The site on this single-stranded DNA-binding protein, from an uncultured Caudovirales phage, posed a problem of mixed chemistry. Acidic and basic side chains lay among small nonpolar residues and an aromatic ring, so an antibody Fv had to complement both charges while covering the hydrophobic surface between them. Every structure and binding outcome described here came from computation, and none was measured.

Target sequence: MLNHVTLIGRLVADPESKQTTTGKSVCNIRIAVDRKGREKETDFFSCTAFGQTGDALATYATKGRLVAIVGKIQLDNYTDKEGVKKQSIKIIVDQWTLLDSRKEQDDQTLPPPNPRPAGQIKVDDIDDPFAD

Starting Fv: VH: QVQLQQSDAELVKPGASVKISCKASGYTFTYADMHWVKQKPEQGLEWIGYIFPGDGETKYNEKFKGKATLTADKSSSTAYMQLNSLTSEDSAVYFCKMDFTRYWGQGTTLTVSS VL: DIVMTQSQKFMSTSLGNRVSVTCKASQNVKIRVAWFQQKPGQSPKTLIYSASYRASGVPDRFTGSGSGTDFTLTINNVQSEDLAEYFCQQHLYQPYTFGGGTKLEIK

Binder residues carry H: for the heavy chain or L: for the light chain and are numbered sequentially along each chain. Target residues have no prefix.

In the starting model, the heavy chain covered V12 and F44 and set acidic groups against R30 and K63. The light chain followed the loop and strand from D14 to K18 and reached the helix around A58. Each design was made from, and compared with, the best so far, called the baseline.

## Design 1

H:Y27F, H:T28D, H:Y31L and H:Y103R together were predicted to diminish binding sharply. Only H:Y31, in CDR-H1, had held steady contacts, hydrogen-bonding to T42 and lying against T42 and F44. Leucine lacks both its ring and its hydroxyl, a plausible cause, but the variant had no reliable placement to inspect. The starting Fv remained the baseline.

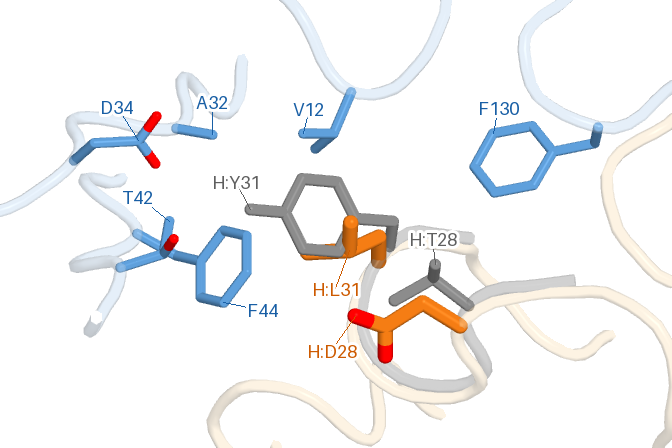
H:Y31L and H:T28D laid onto the earlier pose near target D34, T42 and F44, with old side chains gray, new ones orange and target residues blue. Each close-up shows one of several predicted models, with close polar atoms joined by dashes; some don't hold up in repeat predictions, and the text doesn't count them.

## Design 2

With L:H91F and L:Q94N in CDR-L3, the modelled interaction got much weaker. L:H91 had only grazed D14 and P15, while L:Q94 had hydrogen-bonded to E16. The shorter asparagine may have fallen short of E16, and phenylalanine offered no polar group to D14. No dependable complex emerged, and both were dropped.

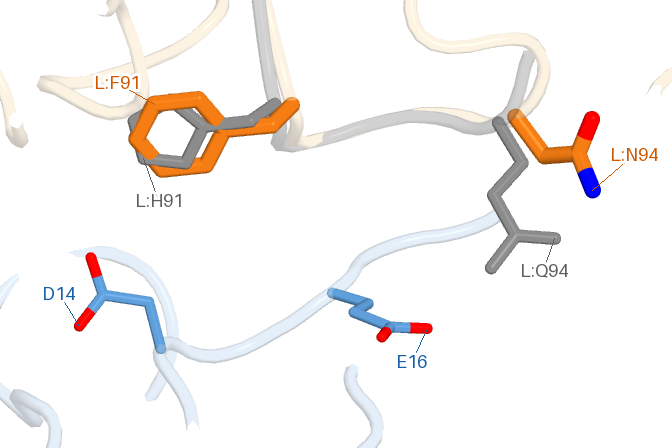
L:H91F and L:Q94N laid onto the earlier pose beside target D14 and E16.

## Design 3

L:H91Y with L:Q94T gave a large predicted loss. Both new side chains could form hydrogen bonds, so polarity alone apparently did not suffice beside D14 and E16. Once more, position 91 had grown and position 94 had shortened, and either could have left the binding mode unresolved. Neither was kept.

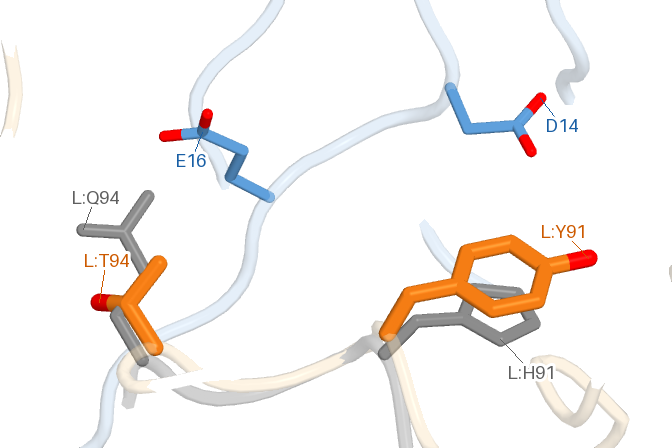
L:Q94T and L:H91Y with target D14 and E16.

## Design 4

Predicted affinity decreased steeply with H:Y50N, H:D99E, L:H91R and L:L92E. H:Y50 had rested on E16 and hydrogen-bonded to it, H:D99 had formed a salt bridge with K63, and L:L92 had paired backbones with S17. The set removed an aromatic contact and put a new acid near the acidic loop and strand. The uncertain model singled out no cause, and the baseline stood.

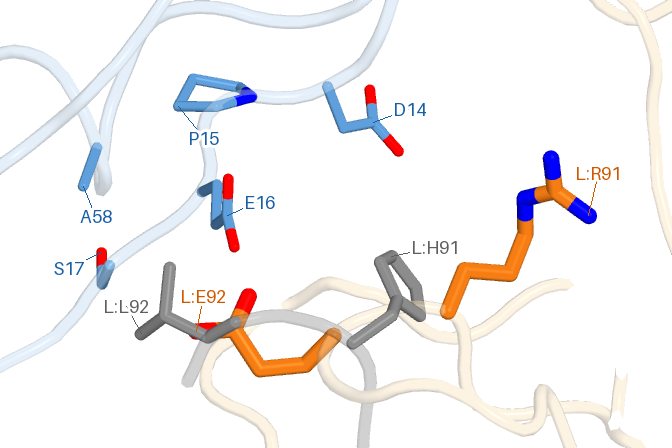
L:L92E and L:H91R with target D14, P15, E16 and S17.

## Design 5

H:T28D alone was predicted to boost binding. This CDR-H1 threonine had made no steady target contact. With aspartate, the pose shifted and the residue made backbone hydrogen bonds involving P112 and N114 in the target's proline-rich tail. L:Y53 settled against R102, while L:K30 lost its salt bridge to D55.

The new bonds did not clearly require a carboxylate, so the benefit may have come through the altered pose. H:T28D entered the baseline, and was evidently not harmful by itself in design 1.

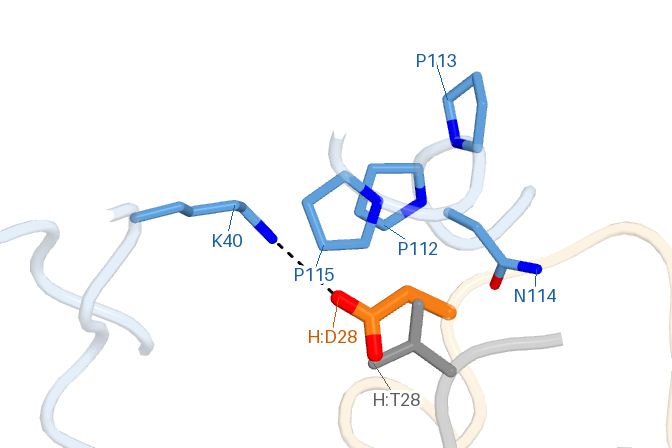
H:T28D with target P112, P113, N114 and P115.

## Design 6

The replacement H:Y31V produced a large predicted loss. In the baseline, this tyrosine had hydrogen-bonded to D34 and T42 and lain against T42, F44, P111 and P112. Valine could supply neither that reach nor a hydroxyl, and the Fv could no longer be placed reliably. This isolated result supported the suspicion about leucine in design 1, and tyrosine stayed.

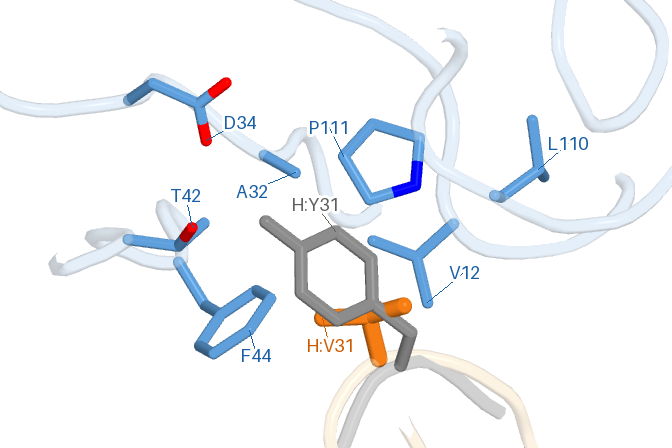
H:Y31V with target D34, T42, F44 and P111.

## Design 7

When H:F52L was combined with H:D99E, predicted affinity decreased greatly. The CDR-H2 phenylalanine had covered V12, R30 and F44, a surface suited to a flat ring. Leucine kept the hydrophobicity but changed the shape, while glutamate lengthened the CDR-H3 partner of K63. Either could explain the poorly defined complex, and both were discarded.

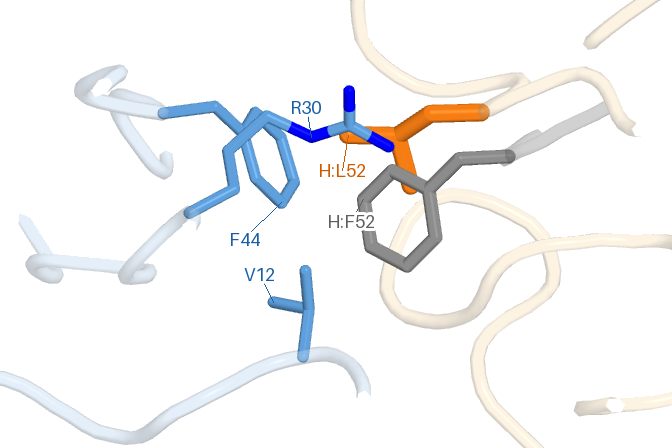
H:F52L with target V12, R30 and F44.

## Design 8

L:I31A, L:Y49F, L:S50W and L:L92V made the modelled interaction far weaker. L:I31 had scarcely met T59, but framework residue L:Y49 had hydrogen-bonded to T109 and L:S50 to D14. Both hydroxyls disappeared, and tryptophan may have crowded the D14 loop. Branched valine could also have disturbed the backbone pairing with S17. No credible arrangement was available to test these ideas, and the set was dropped.

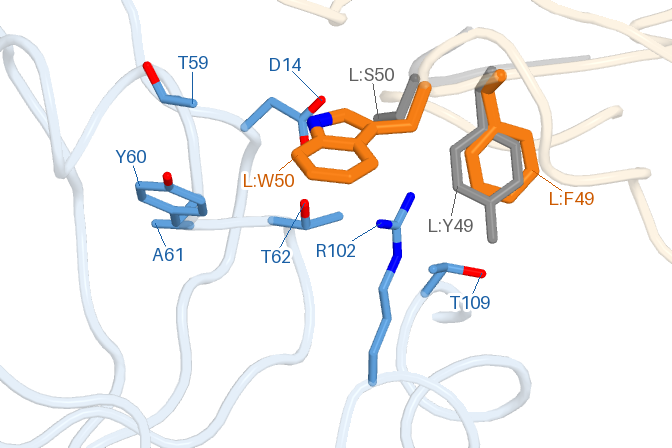
L:S50W and L:Y49F laid onto the earlier pose near target D14, T62 and T109.

## Design 9

A large predicted loss followed H:D55E, L:R32N, L:Y93V and L:Y96H. L:R32 in CDR-L1 had bridged to D14, lain on P15 and hydrogen-bonded to the backbone of A58 and A61. Asparagine had neither the charge nor the length for that arrangement. However, the other replacements altered partners of R30, S17, K18 and E16, so the unsettled model could not be attributed to it alone. None was retained.

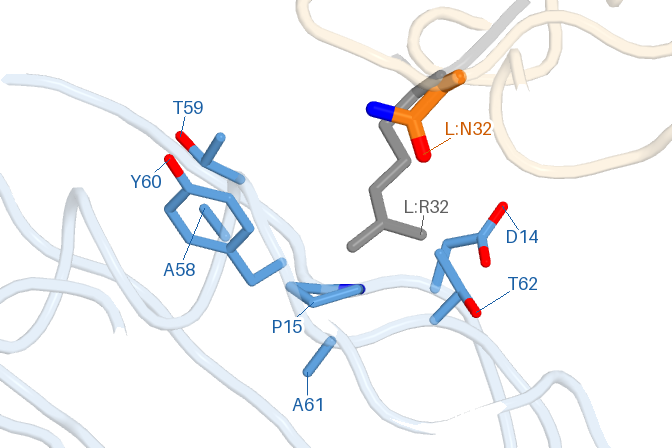
L:R32N with target D14, P15, A58 and A61.

## Design 10

H:D28Y plus H:G54F was predicted to diminish binding severely. H:D28 had engaged P112 and N114, whereas H:G54 had sat at the edge of F44. A ring in place of glycine may have crowded that patch or strained the CDR-H2 turn, though the model was too uncertain to separate this from the loss of aspartate. The baseline was unchanged.

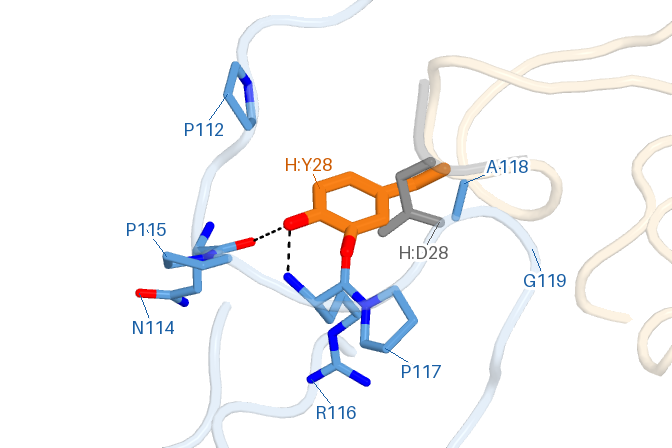
H:D28Y with target P112, N114 and P115.

## Design 11

With H:Y50D, H:F52Y, L:K30F and L:R32Y, predicted affinity decreased sharply. Aspartate put a negative charge where tyrosine had bonded to E16, and L:R32Y removed the positive partner of D14. The other replacements changed the residues covering V12, R30 and F44 and the helix at A58 and T59. Poor charge matching was a reasonable inference, although no trustworthy complex resulted. All were set aside.

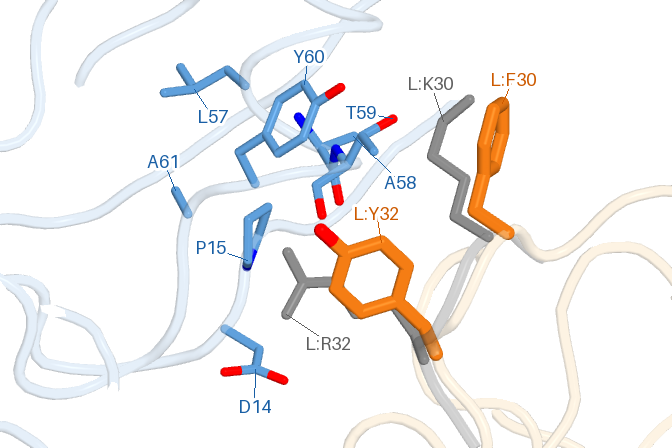
L:R32Y and L:K30F laid onto the earlier pose near target D14, P15, A58 and T59.

## Design 12

H:A32H with H:R102G gave a predicted gain. The CDR-H1 alanine had touched P111, whereas histidine lay against K63 and hydrogen-bonded to it, as a neutral imidazole can. H:102 made no steady contact as either arginine or glycine. The pose shifted, bringing H:Y31 onto V12 and L:R32 to the T59 backbone, while L:H91 left D14.

Histidine offered the more visible explanation, but glycine could have helped by relaxing CDR-H3. Both joined the baseline.

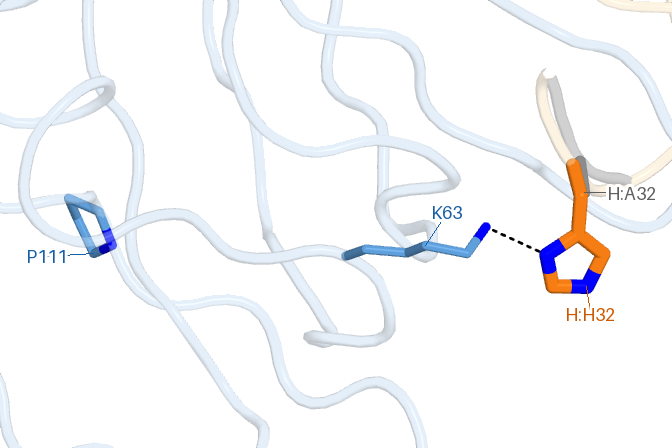
H:A32H with target K63 and P111.

## Design 13

The modelled interaction got stronger with L:Y93F and L:Y96K. Phenylalanine lay on S17 and K18 as tyrosine had, suggesting that the hydroxyl was dispensable. At L:96, lysine turned a hydrogen bond with E16 into a salt bridge. An unfavorable approach between H:D33 and E16 also disappeared, while H:F100 met D14 and L:L92 met E16.

Better charge balance around E16 was the likely reason, though lysine was not tested alone. Both replacements were carried forward.

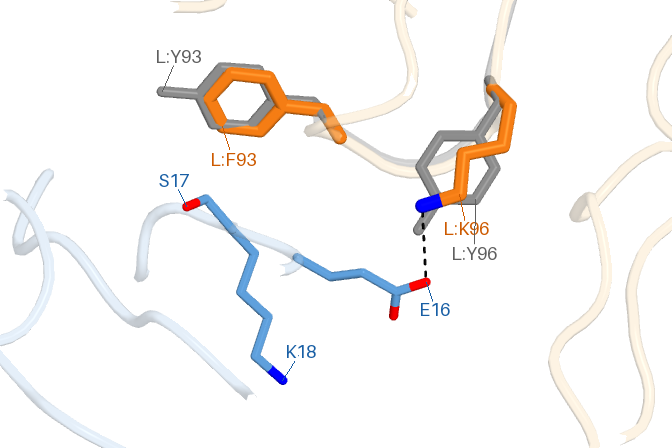
L:Y93F and L:Y96K with target E16, S17 and K18.

## Design 14

H:F52Y and L:K30D brought a large predicted loss. L:K30 had lain along D55, A58 and T59, so aspartate shortened that contact and risked repelling D55. The added hydroxyl at H:52, also present in design 11, may have fitted poorly over V12 and F44. The binding mode became indeterminate, and neither was adopted.

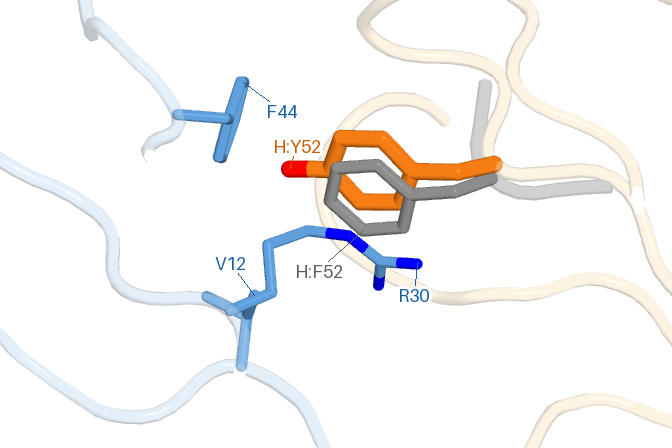
H:F52Y laid onto the earlier pose beside target V12, R30 and F44.

## Design 15

Together, H:T30G, H:F52P, H:D99E and L:L92R were predicted to diminish binding greatly. H:T30 had only brushed F44, but proline removed the ring covering that patch and constrained the backbone. The partners of K63 and of E16 and S17 changed too, and no convincing complex remained. H:D99E had now featured in several losses, always with other replacements, so its own effect stayed unknown. The baseline held.

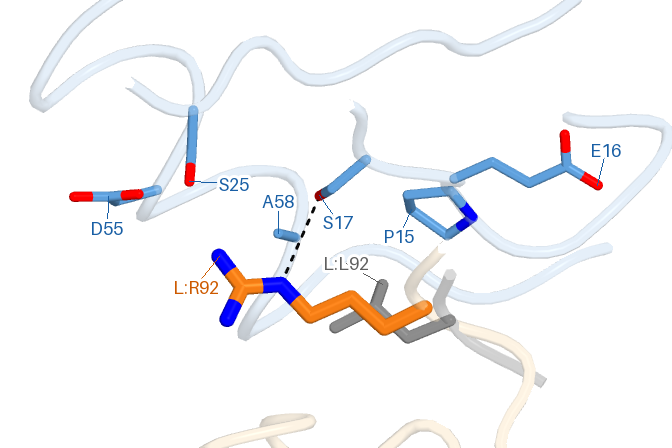
L:L92R with target P15, E16 and S17.

## Design 16

L:K30Y with L:Y53R left predicted affinity essentially unchanged. Tyrosine at L:30 kept the contact with A58 and T59 and hydrogen-bonded to D55, so a positive charge was apparently not essential there. In CDR-L2, L:Y53 had only skimmed R102, Q108 and T109, whereas arginine formed a salt bridge with D106. L:L92 also reached P15. These new contacts brought no net advantage, and the baseline was kept.

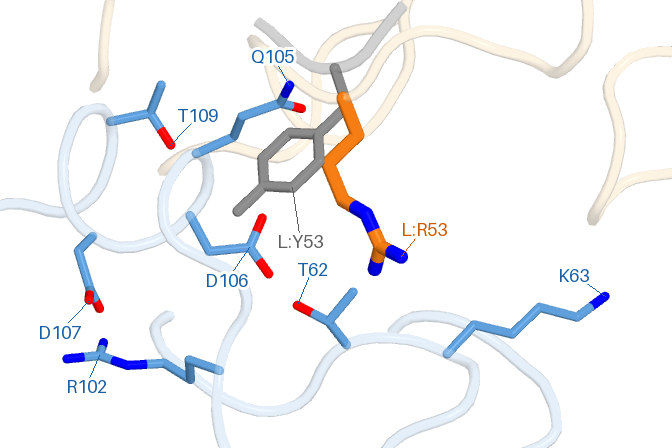
L:Y53R with target R102, Q105, D106 and T109.

## Design 17

Predicted affinity increased with H:D33Q, H:E57F, H:F100D and L:Y53R. Both H:D33 and H:E57 gave up salt bridges to R30, with glutamine now resting on A13 and phenylalanine on R30 itself. H:D55 kept its bridge and gained contact with F44. L:R53 paired with E104, and L:K30 regained its bridge to D55 and hydrogen-bonded to T59.

There were costs: H:D100 put a like charge near D14, H:Y31 lost its bond to D34, H:F52 left R30 and L:L92 left E16. R30 may have needed only a single acidic partner, but no replacement could be credited individually. The whole set was carried forward.

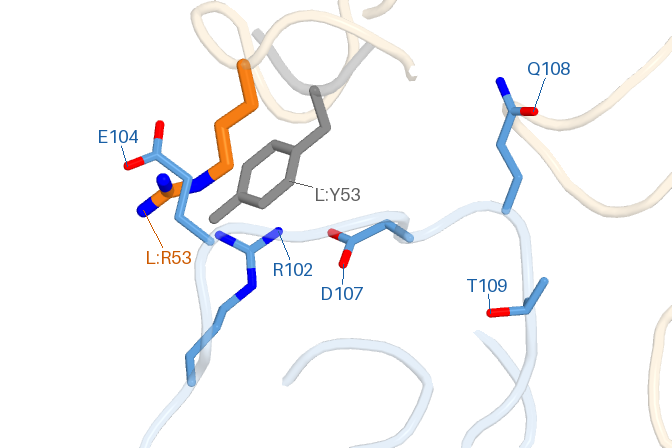
L:Y53R with target R102, E104, D107 and T109.

## What the predictions favored

Design 17 was the best overall, with a confidently modelled interface and a large predicted gain over the start. It carried H:T28D, H:A32H, H:D33Q, H:E57F, H:F100D, H:R102G, L:Y53R, L:Y93F and L:Y96K.

Final Fv: VH: QVQLQQSDAELVKPGASVKISCKASGYDFTYHQMHWVKQKPEQGLEWIGYIFPGDGFTKYNEKFKGKATLTADKSSSTAYMQLNSLTSEDSAVYFCKMDDTGYWGQGTTLTVSS VL: DIVMTQSQKFMSTSLGNRVSVTCKASQNVKIRVAWFQQKPGQSPKTLIYSASRRASGVPDRFTGSGSGTDFTLTINNVQSEDLAEYFCQQHLFQPKTFGGGTKLEIK

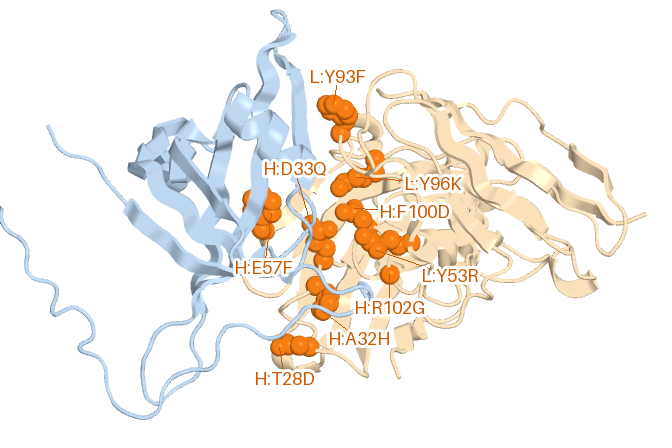
The final complex, with the target pale blue, the binder pale orange and side chains that differ from the start shown as orange spheres.

The predictions favored aromatic cover for the patch around V12 and F44, supplied by H:Y31 and H:F52. Nearby, R30 suited an acid at H:55 with a ring at H:57, and K63 suited aspartate at H:99 with histidine at H:32.

The acidic side called for positive charges and hydrogen-bond donors. L:R32 paired with D14 and tied into the backbone at A58 and A61, while L:K96, L:Q94 and H:Y50 surrounded E16. L:K30 met D55, although tyrosine was tolerated in one combination, and L:R53 reached E104. Along the strand, L:L92 paired backbones with S17 and a ring at L:93 covered S17 and K18. The tail contacts of H:D28 were absent from the final interface, making them a doubtful anchor.

The clearest thing to avoid was a small aliphatic residue at H:31. With less certainty, since the replacements came in groups, the predictions disfavored changing H:F52 or L:R32, shortening L:Q94, adding bulk at L:50, L:91 or H:54, and placing acids at H:50 or L:30, facing the target's E16 and D55. H:D100 beside D14 was accepted within a favorable set, but was no evidence that like charges helped.